Designing a nanobody against a bacterial DUF4143 domain

An arginine on a loop stands out at this site, a positive charge beside a largely hydrophobic surface of strands and helices. The target is a bacterial DUF4143 domain-containing protein, possibly just one domain of it, and the binder is a nanobody. Every structure and outcome here comes from calculation, and no affinity has been measured.

Target sequence: MVSAPEGTHASYWRTSGGAEIDLLLELPVGERWAIEIKRSLAPSPSRDFHKACDDLKPQHRFVVYPGSERFPVRAGAEAIPPVILAAELTALRK

Starting nanobody: DVQLQESGGGLVQAGGSLRLSCAASGSTSSILSMGWWRQAPGKEREFVARILLYVITELADSVKGRFTISIDSAENTLALQMNRLKPEDTAVYYCFADAENRYWGQGTQVTVSS

Co-folded model of the target and the binder:
């Protein structure tokens, strides 16, 4: 069973200017993972996600998409398949 | 493409429990979320529960505290544990998976008798 570390909090986040992060994970060690979700196989972070992350300053910026490979995209974000993201979270449960 | 096969439905007395399963096959590594909707006779389909990115669970208010959703990512099998069942939970339960499109199972009947 894949799951996040115990104590992880998930939320939707929005700046005063209307920029959005689809999913913000706040891990028990204080790390914040900002996640944008795309259905495209050629994902790119939205301008709004980039702006929200500049305000939030998360330790990780992910664009989750239904592909098979992880790769870097603009502004320090990483495109990542859902199963690989889940594996990363599971690895943190220790 | 994703194919979904539900199982675990049946007849149960009020207060009882059932566990629904939904096995996913095909392009399963691309699944962003999986979950359940239900439809009672004469009513619109209603959201029950989902798990997003294998991590985040969401339950409808009417089932919080009674239902638990889980997923085995290695086998891509979604489960819905339904406890303290009420006659109002009687419905056909449909599994769904979101990837590049939304995919649906054929449904499994849950009947809760009083």
């Amino acid at each position: 069973m894949v799951s996040a570390p115990e104590g992880t909090h998930a939320s939707y986040w929005r700046t005063s200017g209307g920029a959005e992060i689809d999913l913000l994970l706040e891990l028990p060690v204080g790390e914040r993972w900002a996640i944008e979700i795309k259905r495209s196989l050629a994902p790119s972070p939205s301008r709004d996600f980039h702006k929200a992350c500049d305000d939030l300053k998360p330790q990780h910026r992910f664009v989750v998409y239904p592909g098979s490979e992880r790769f870097p995209v603009r502004a320090g974000a990483e495109a990542i398949p859902p199963v690989i993201l889940a594996a990363e979270l599971t690895a943190l449960r220790k | 493409d994703v194919q979904l096969q539900e199982s675990g439905g049946g007849l149960v007395q009020a207060g009882g429990s059932l566990r629904l399963s939904c096995a996913a096959s095909g392009s399963t590594s691309s699944i962003l979320s999986m979950g359940w909707w239900r439809q009672a006779p004469g009513k619109e389909r209603e959201f029950v529960a989902r798990i997003l990115l294998y991590v985040i669970t969401e339950l409808a208010d009417s089932v919080k505290g009674r239902f638990t959703i889980s997923i085995d990512s290695a086998e891509n099998t979604l489960a819905l544990q339904m406890n303290r069942l009420k006659p109002e939970d009687t419905a056909v339960y449909y599994c769904f998976a979101d990837a590049e499109n939304r995919y649906w199972g054929q449904g499994t009947q849950v009947t809760v008798s009083s």

Numbering runs sequentially along each chain and follows no antibody scheme. In the starting model, the binder's CDR1 lies against target V64 to P66, P82 and V83. Its CDR2 spreads over nonpolar target residues including L23, I37 and L89, and its CDR3 meets the arginine, target R39. Substitutions are always in the binder, and each design is built from and compared with the best design so far.

1. S30D changes a CDR1 serine that rests on target P66 and hydrogen-bonds to its backbone. The design is a poorer predicted binder and is set aside. The model cannot place it with confidence, so its contacts are unknown. Aspartate's side chain normally donates no hydrogen bond, and its charge probably sits badly near backbone carbonyls.

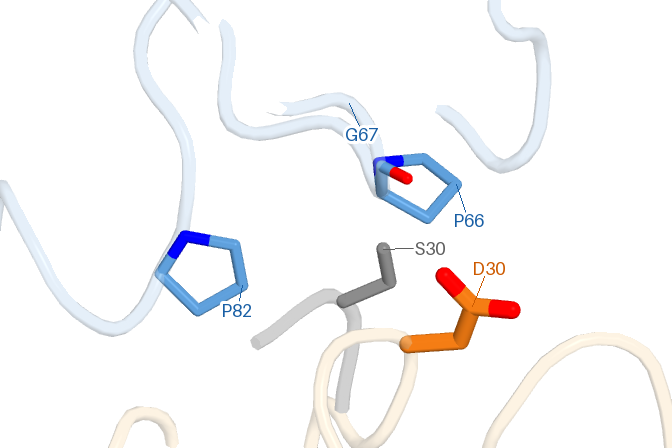
S30D beside target P66, G67 and P82, with the old side chain in gray, the new one in orange and target residues in blue. Each close-up shows one of several predicted models, with close polar atoms joined by dashes; the text follows the consensus of the predictions, so the two can differ.

2. R102E reverses the charge of a CDR3 residue that only grazes target R39. The calculation is essentially indifferent, and R102 stays. The glutamate forms a salt bridge with R39, but binder A99 loses its backbone hydrogen bond to that arginine, and framework S73 leaves target V2. The gain and losses may cancel.

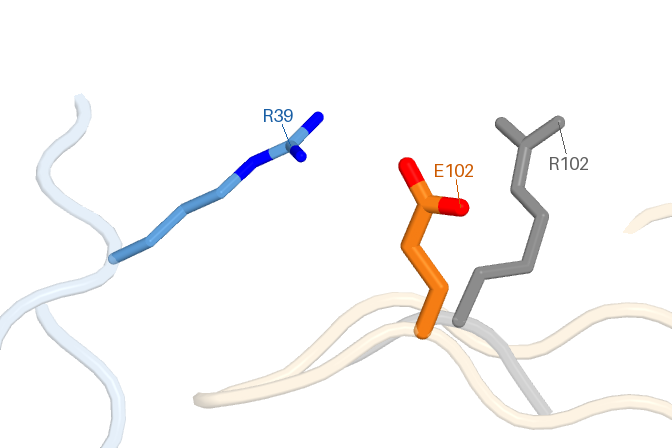
R102E shown with target R39.

3. V55R replaces a CDR2 valine in contact with target A4 and L89. The calculation disfavors it, and valine is kept. No reliable binding geometry emerges. A long, charged side chain is probably a poor match for these nonpolar neighbors.

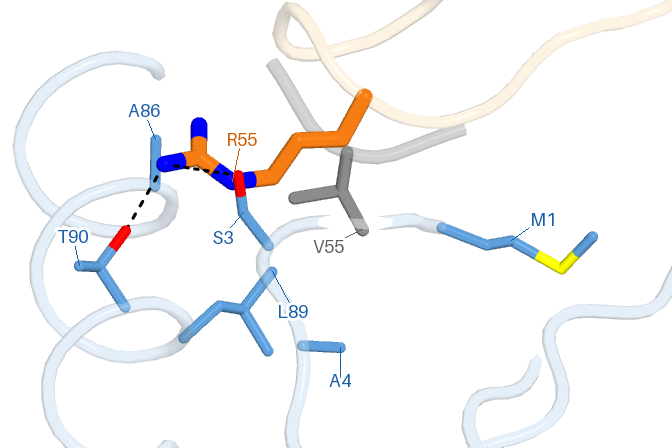
V55R among target residues including A4, A86 and L89.

4. S29G removes a CDR1 side chain that lies against target V83. This is a better predicted binder and becomes the best design so far. G29 makes a backbone-to-backbone hydrogen bond with V83, and binder S30 gains a bond to the backbone of target G67, although CDR2 loses contact with target I35 and L89. Glycine's small size and conformational freedom may let the loop settle closer.

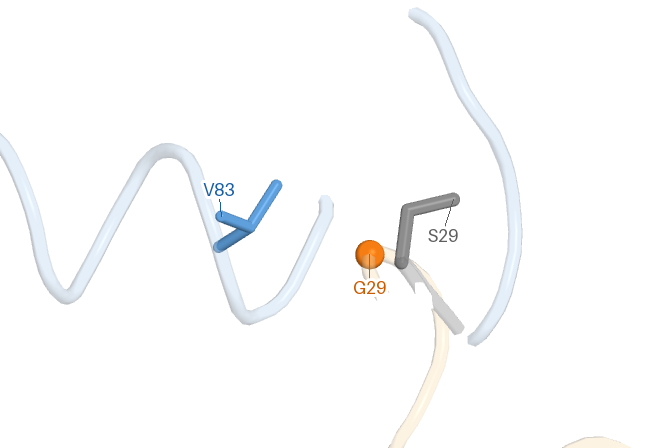
S29G next to target V83.

5. D98Y replaces the CDR3 aspartate that forms a salt bridge with target R39. The result is a poorer predicted binder, so aspartate remains. The complex is too uncertain to read new contacts from. Losing the charge pair, adding a bulky ring, or both could be responsible.

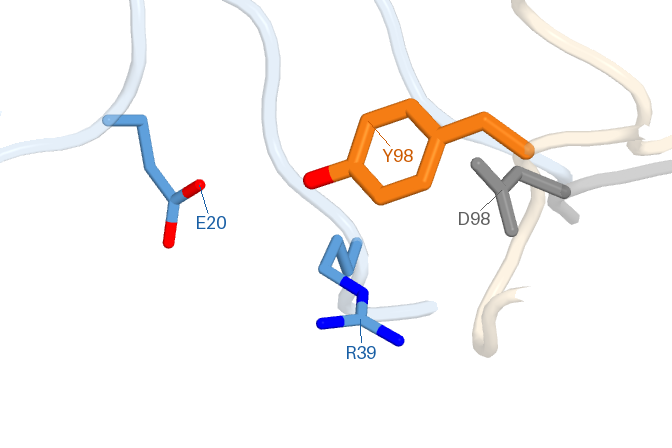
D98Y with target E20 and R39.

6. I31P alters a CDR1 residue that just brushes target P82. It is favored by the calculation and carried forward. The proline makes equally little contact, but its neighbors rearrange. Binder S30 now lies against target P82 and V83 and hydrogen-bonds to the V83 backbone, while its earlier contacts with target P66 and the bond from G29 are lost. Proline restricts the backbone, so the benefit plausibly comes from shaping the loop.

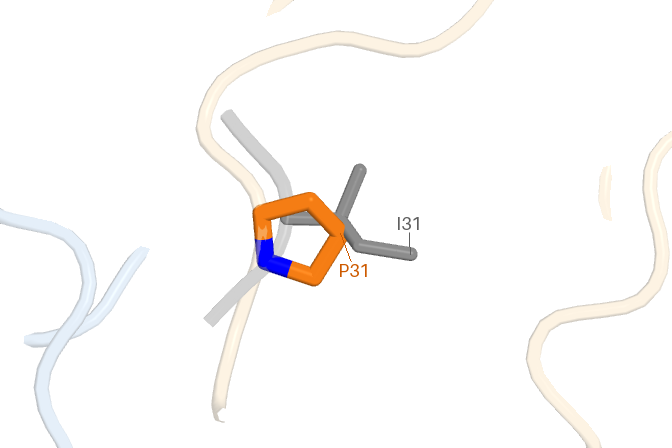
I31P, with no target residue near enough to be drawn.

7. L32H changes a CDR1 leucine nestled among target I37, R39, V64, Y65 and P66. The design is a far poorer predicted binder and is dropped. It has no dependable modelled position on the target. A flat, polar imidazole is likely a poor substitute for leucine in this mostly nonpolar hollow.

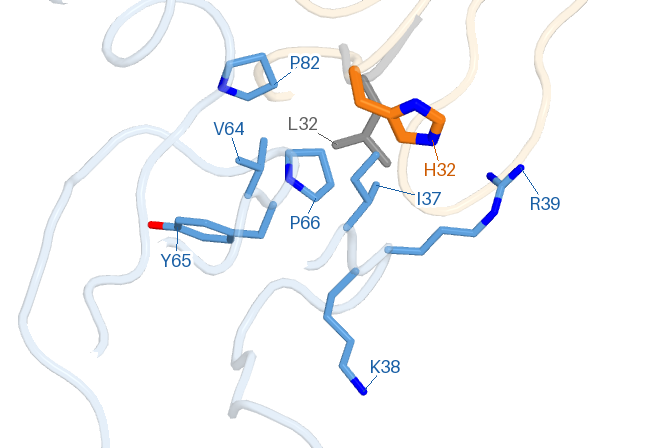
L32H laid onto the earlier design's pose, among target I37, R39, V64, Y65 and P66.

8. L53K acts on a CDR2 leucine that sits against target V64 and P82. The calculation strongly disfavors it, and leucine stays. The model finds no convincing way to dock the variant. Lysine would probably have to shed water from its charged tip among hydrophobic residues, with no partner to compensate.

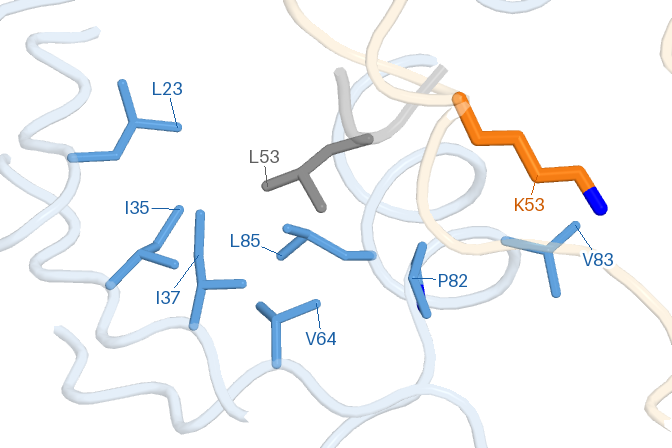
L53K laid onto the earlier design's pose, near target I37, V64 and P82.

9. T28S+V55I+E100Q touches all three CDRs. Binder T28 has no consistent target contact, V55 now only skims target A4, A86 and L89, and E100 skims target R39 and P66. The combination is a better predicted binder, and all three substitutions are carried forward. S28 lightly touches target S68, and Q100 rests on target L41. I55 contacts target M1, L85 and L89 and makes a backbone-to-backbone bond with target V2. Nearby, binder L53 gains contact with target I37, and binder Y54 gains a backbone hydrogen bond to target S3. Fuller hydrophobic packing by isoleucine is a plausible reason, but this design cannot apportion the credit.

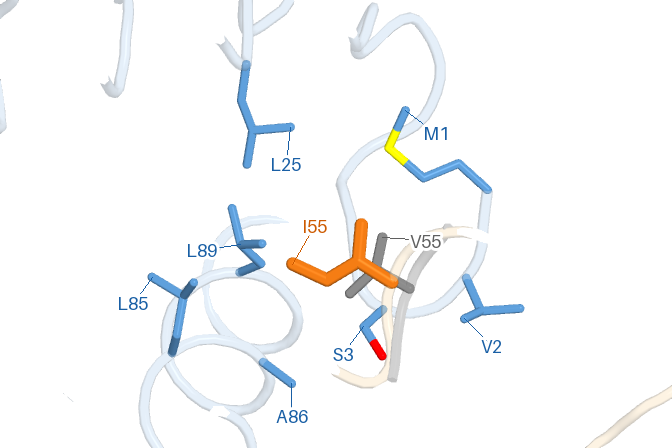
V55I with target residues including M1, V2, L85 and L89.

10. Q100E restores glutamate where the CDR3 glutamine leans on target L41. The design is neither a better nor a poorer predicted binder, and Q100 is retained. E100 gives up L41 and again just skims target R39 and P66. The L41 contact thus seems to count for little, and the preceding gain probably comes from T28S, V55I or both.

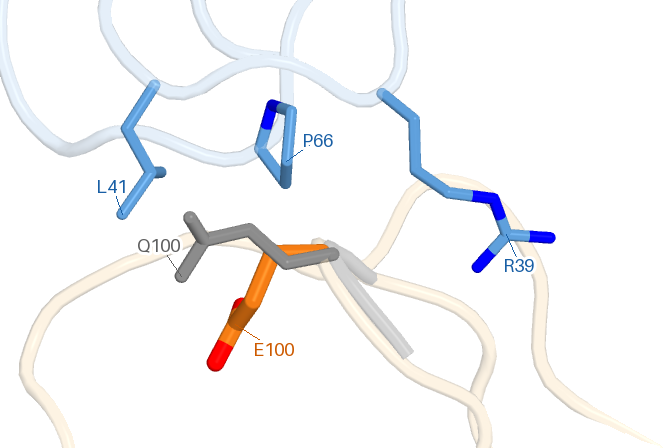
Q100E near target R39, L41 and P66.

11. S30Y+Q100M+R102N changes CDR1 and CDR3. In the best design so far, binder S30 makes backbone-to-backbone bonds with target P66 and G67, bonds to the backbone of V83, and lies against P82 and V83. Q100 contacts target L41, and R102 has no steady partner. The set is disfavored by the calculation and discarded. Y30 keeps the packing but none of the hydrogen bonds, and binder A99 leaves target P66. Meanwhile M100 spreads over target R39, S40, L41 and P66, N102 hydrogen-bonds to R39, and binder I55 reaches target A86. The lost CDR1 bonds may outweigh these additions, though no substitution is isolated here.

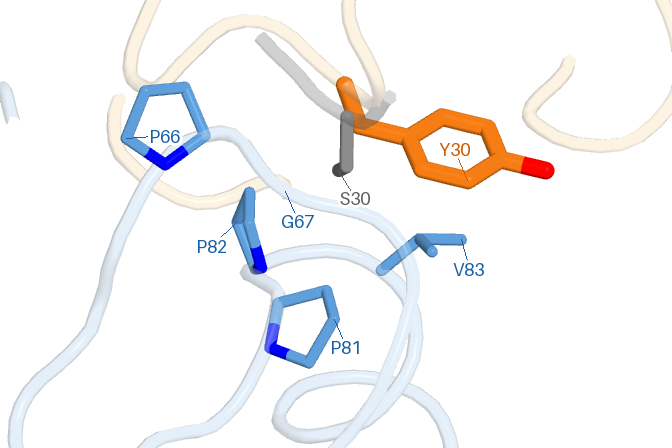
S30Y with target P66, G67, P81, P82 and V83.

12. G29Y puts an aromatic ring on a CDR1 glycine in light contact with target P66, G67 and S68. A far poorer predicted binder results, so glycine is kept. The nanobody shifts on the target, with Y29 only grazing P66. The backbone bonds from binder S30 to target G67 and from binder I55 to target V2 both disappear. Since glycine also outperforms serine here, the loop seems to need the room or flexibility that glycine gives.

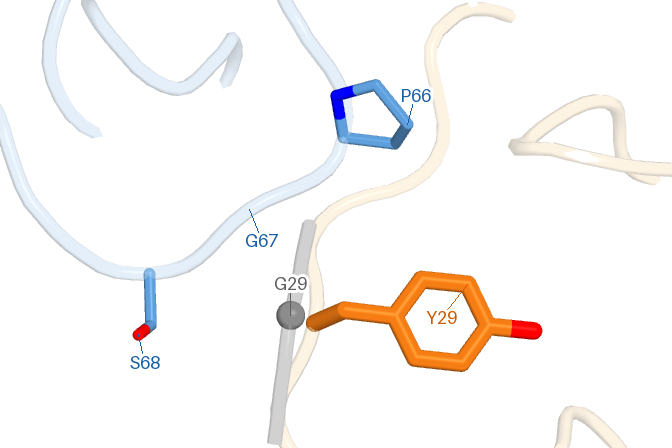
G29Y beside target P66, G67 and S68.

13. N101E adds a negative charge at a CDR3 position that scarcely reaches target R39. The calculation has no clear preference, and asparagine remains. E101 is just as marginal a contact and forms no salt bridge. Placing an acid near the arginine is apparently not enough to help.

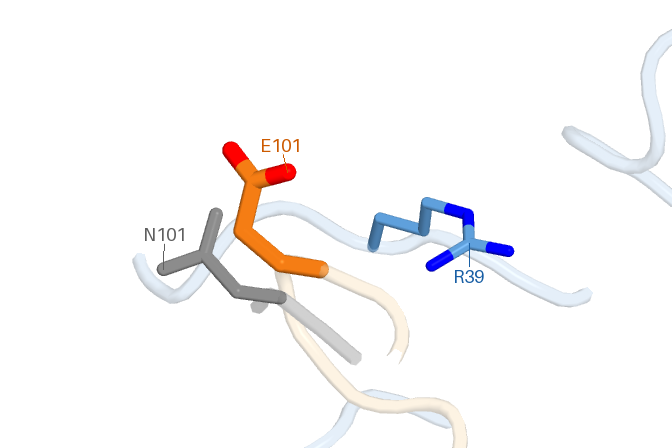
N101E shown with target R39.

14. S30F replaces only the CDR1 serine that hydrogen-bonds with target P66, G67 and V83 and lies against P82 and V83. This is a poorer predicted binder and is not kept. F30 preserves the packing and the backbone bond with P66, but loses the bonds to G67 and V83. Taken with the aspartate and tyrosine designs, this suggests a need for a small, neutral side chain that can donate a hydrogen bond close to the backbone.

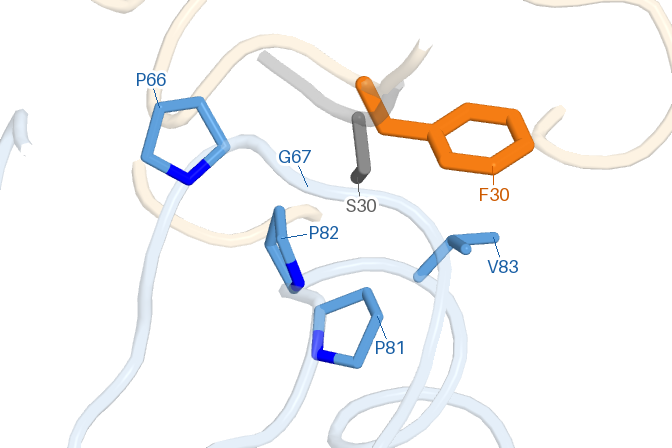
S30F with target P66, G67, P81, P82 and V83.

15. L32Q exchanges the CDR1 leucine set among target I37, R39, V64, Y65 and P66 for an amide of similar size. The calculation disfavors the exchange, and leucine stays. Q32 keeps I37 and hydrogen-bonds to the backbone of target K38, but loses the other contacts. Binder S30 also loses its hold on target P66 and P82, and binder I55 leaves target M1. The new bond apparently cannot repay the lost hydrophobic packing.

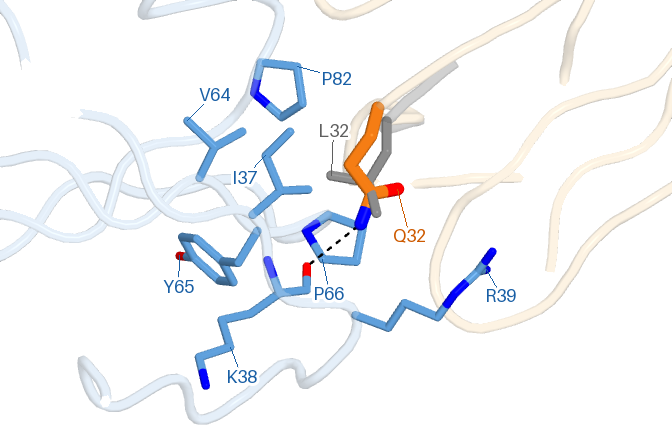
L32Q among target I37, K38, R39, V64, Y65 and P66.

16. L32S+I56V+Q100H changes the same CDR1 leucine, a CDR2 isoleucine lying on target A10 and L23, and the CDR3 glutamine on target L41. The design is strongly disfavored by the calculation and set aside. S32 makes only slight contact with target I37 and P82, V56 keeps the isoleucine's partners, and H100 grazes target R39 and P66. Binder L53 picks up target I35, but the backbone bonds with target P66, G67 and V2 are lost. Emptying the leucine's hollow is the likeliest cause, although the other substitutions may contribute.

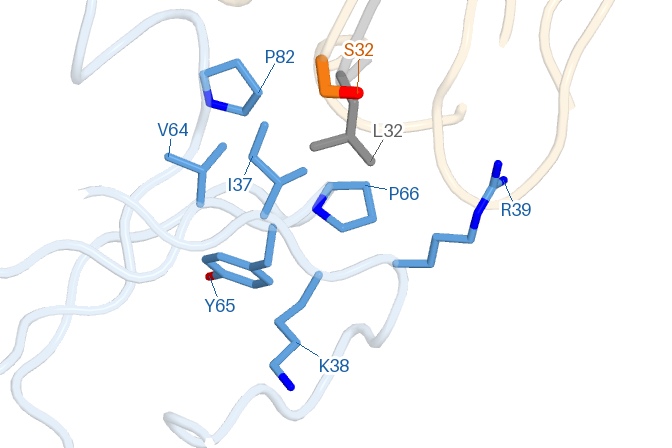
L32S among target I37, V64, Y65, P66 and P82.

17. L32W+I55R+D98T again replaces the leucine in the hollow. It also replaces the isoleucine that contacts target M1, V2, L85 and L89, and the aspartate that by now only grazes target R39. This is a much poorer predicted binder, and none of it is retained. No trustworthy complex is obtained. Tryptophan may be too large, and arginine at position 55 is already disfavored on its own, but the effects cannot be separated.

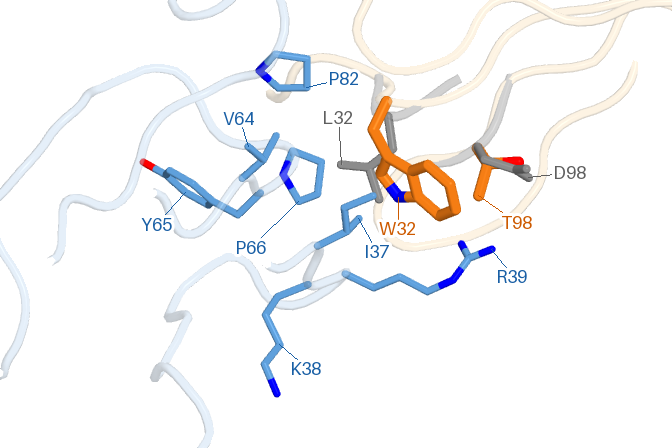
L32W and D98T laid onto the earlier design's pose, with target residues including I37, R39, V64 and P66.

18. L53Y enlarges the CDR2 leucine that now contacts target I37, V64 and P82. It is about as good a predicted binder, and leucine is kept. Y53 retains I37 and trades the others for target L23, while binder S30 gains contact with target P81. Given the lysine result, this position seems to tolerate a change of shape more readily than a positive charge.

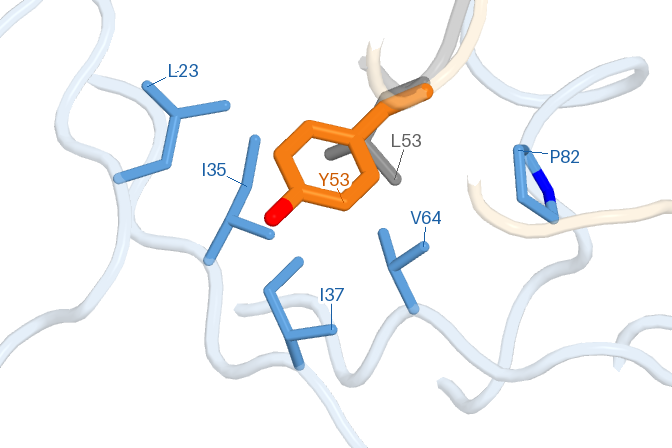
L53Y among target L23, I35, I37, V64 and P82.

The best design overall is design 9, which carries T28S+S29G+I31P+V55I+E100Q. It is a far better predicted binder than the starting nanobody, though its modelled interface is only moderately confident.

Final nanobody: DVQLQESGGGLVQAGGSLRLSCAASGSSGSPLSMGWWRQAPGKEREFVARILLYIITELADSVKGRFTISIDSAENTLALQMNRLKPEDTAVYYCFADAQNRYWGQGTQVTVSS

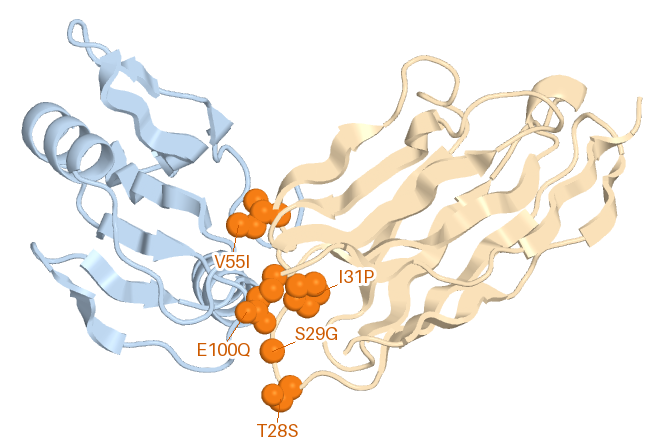
The final complex, with the target in pale blue, the binder in pale orange and side chains that differ from the start as orange spheres.

Against this target, the predictions favor hydrophobic packing supported by hydrogen bonds to the target's backbone. In the binder's CDR1, they favor glycine at 29, serine at 30 to bond around target P66, G67 and V83, and proline at 31. At 32, leucine fills the hollow by target I37, V64 and Y65 and is preferred to every alternative tried. In CDR2, they accept leucine or tyrosine at 53, and the best design places isoleucine at 55 against target M1, L85 and L89. Binder L52, Y54 and I56 extend this nonpolar contact, though none is tested alone.

In CDR3, binder A99 makes a backbone bond to target R39 and aspartate is preferred to tyrosine at 98, but glutamate at 100, 101 or 102 brings no predicted gain. The calculations argue against bulky rings at 29 and 30, an acid at 30, polar side chains at 32, and positive charges at 53 and 55.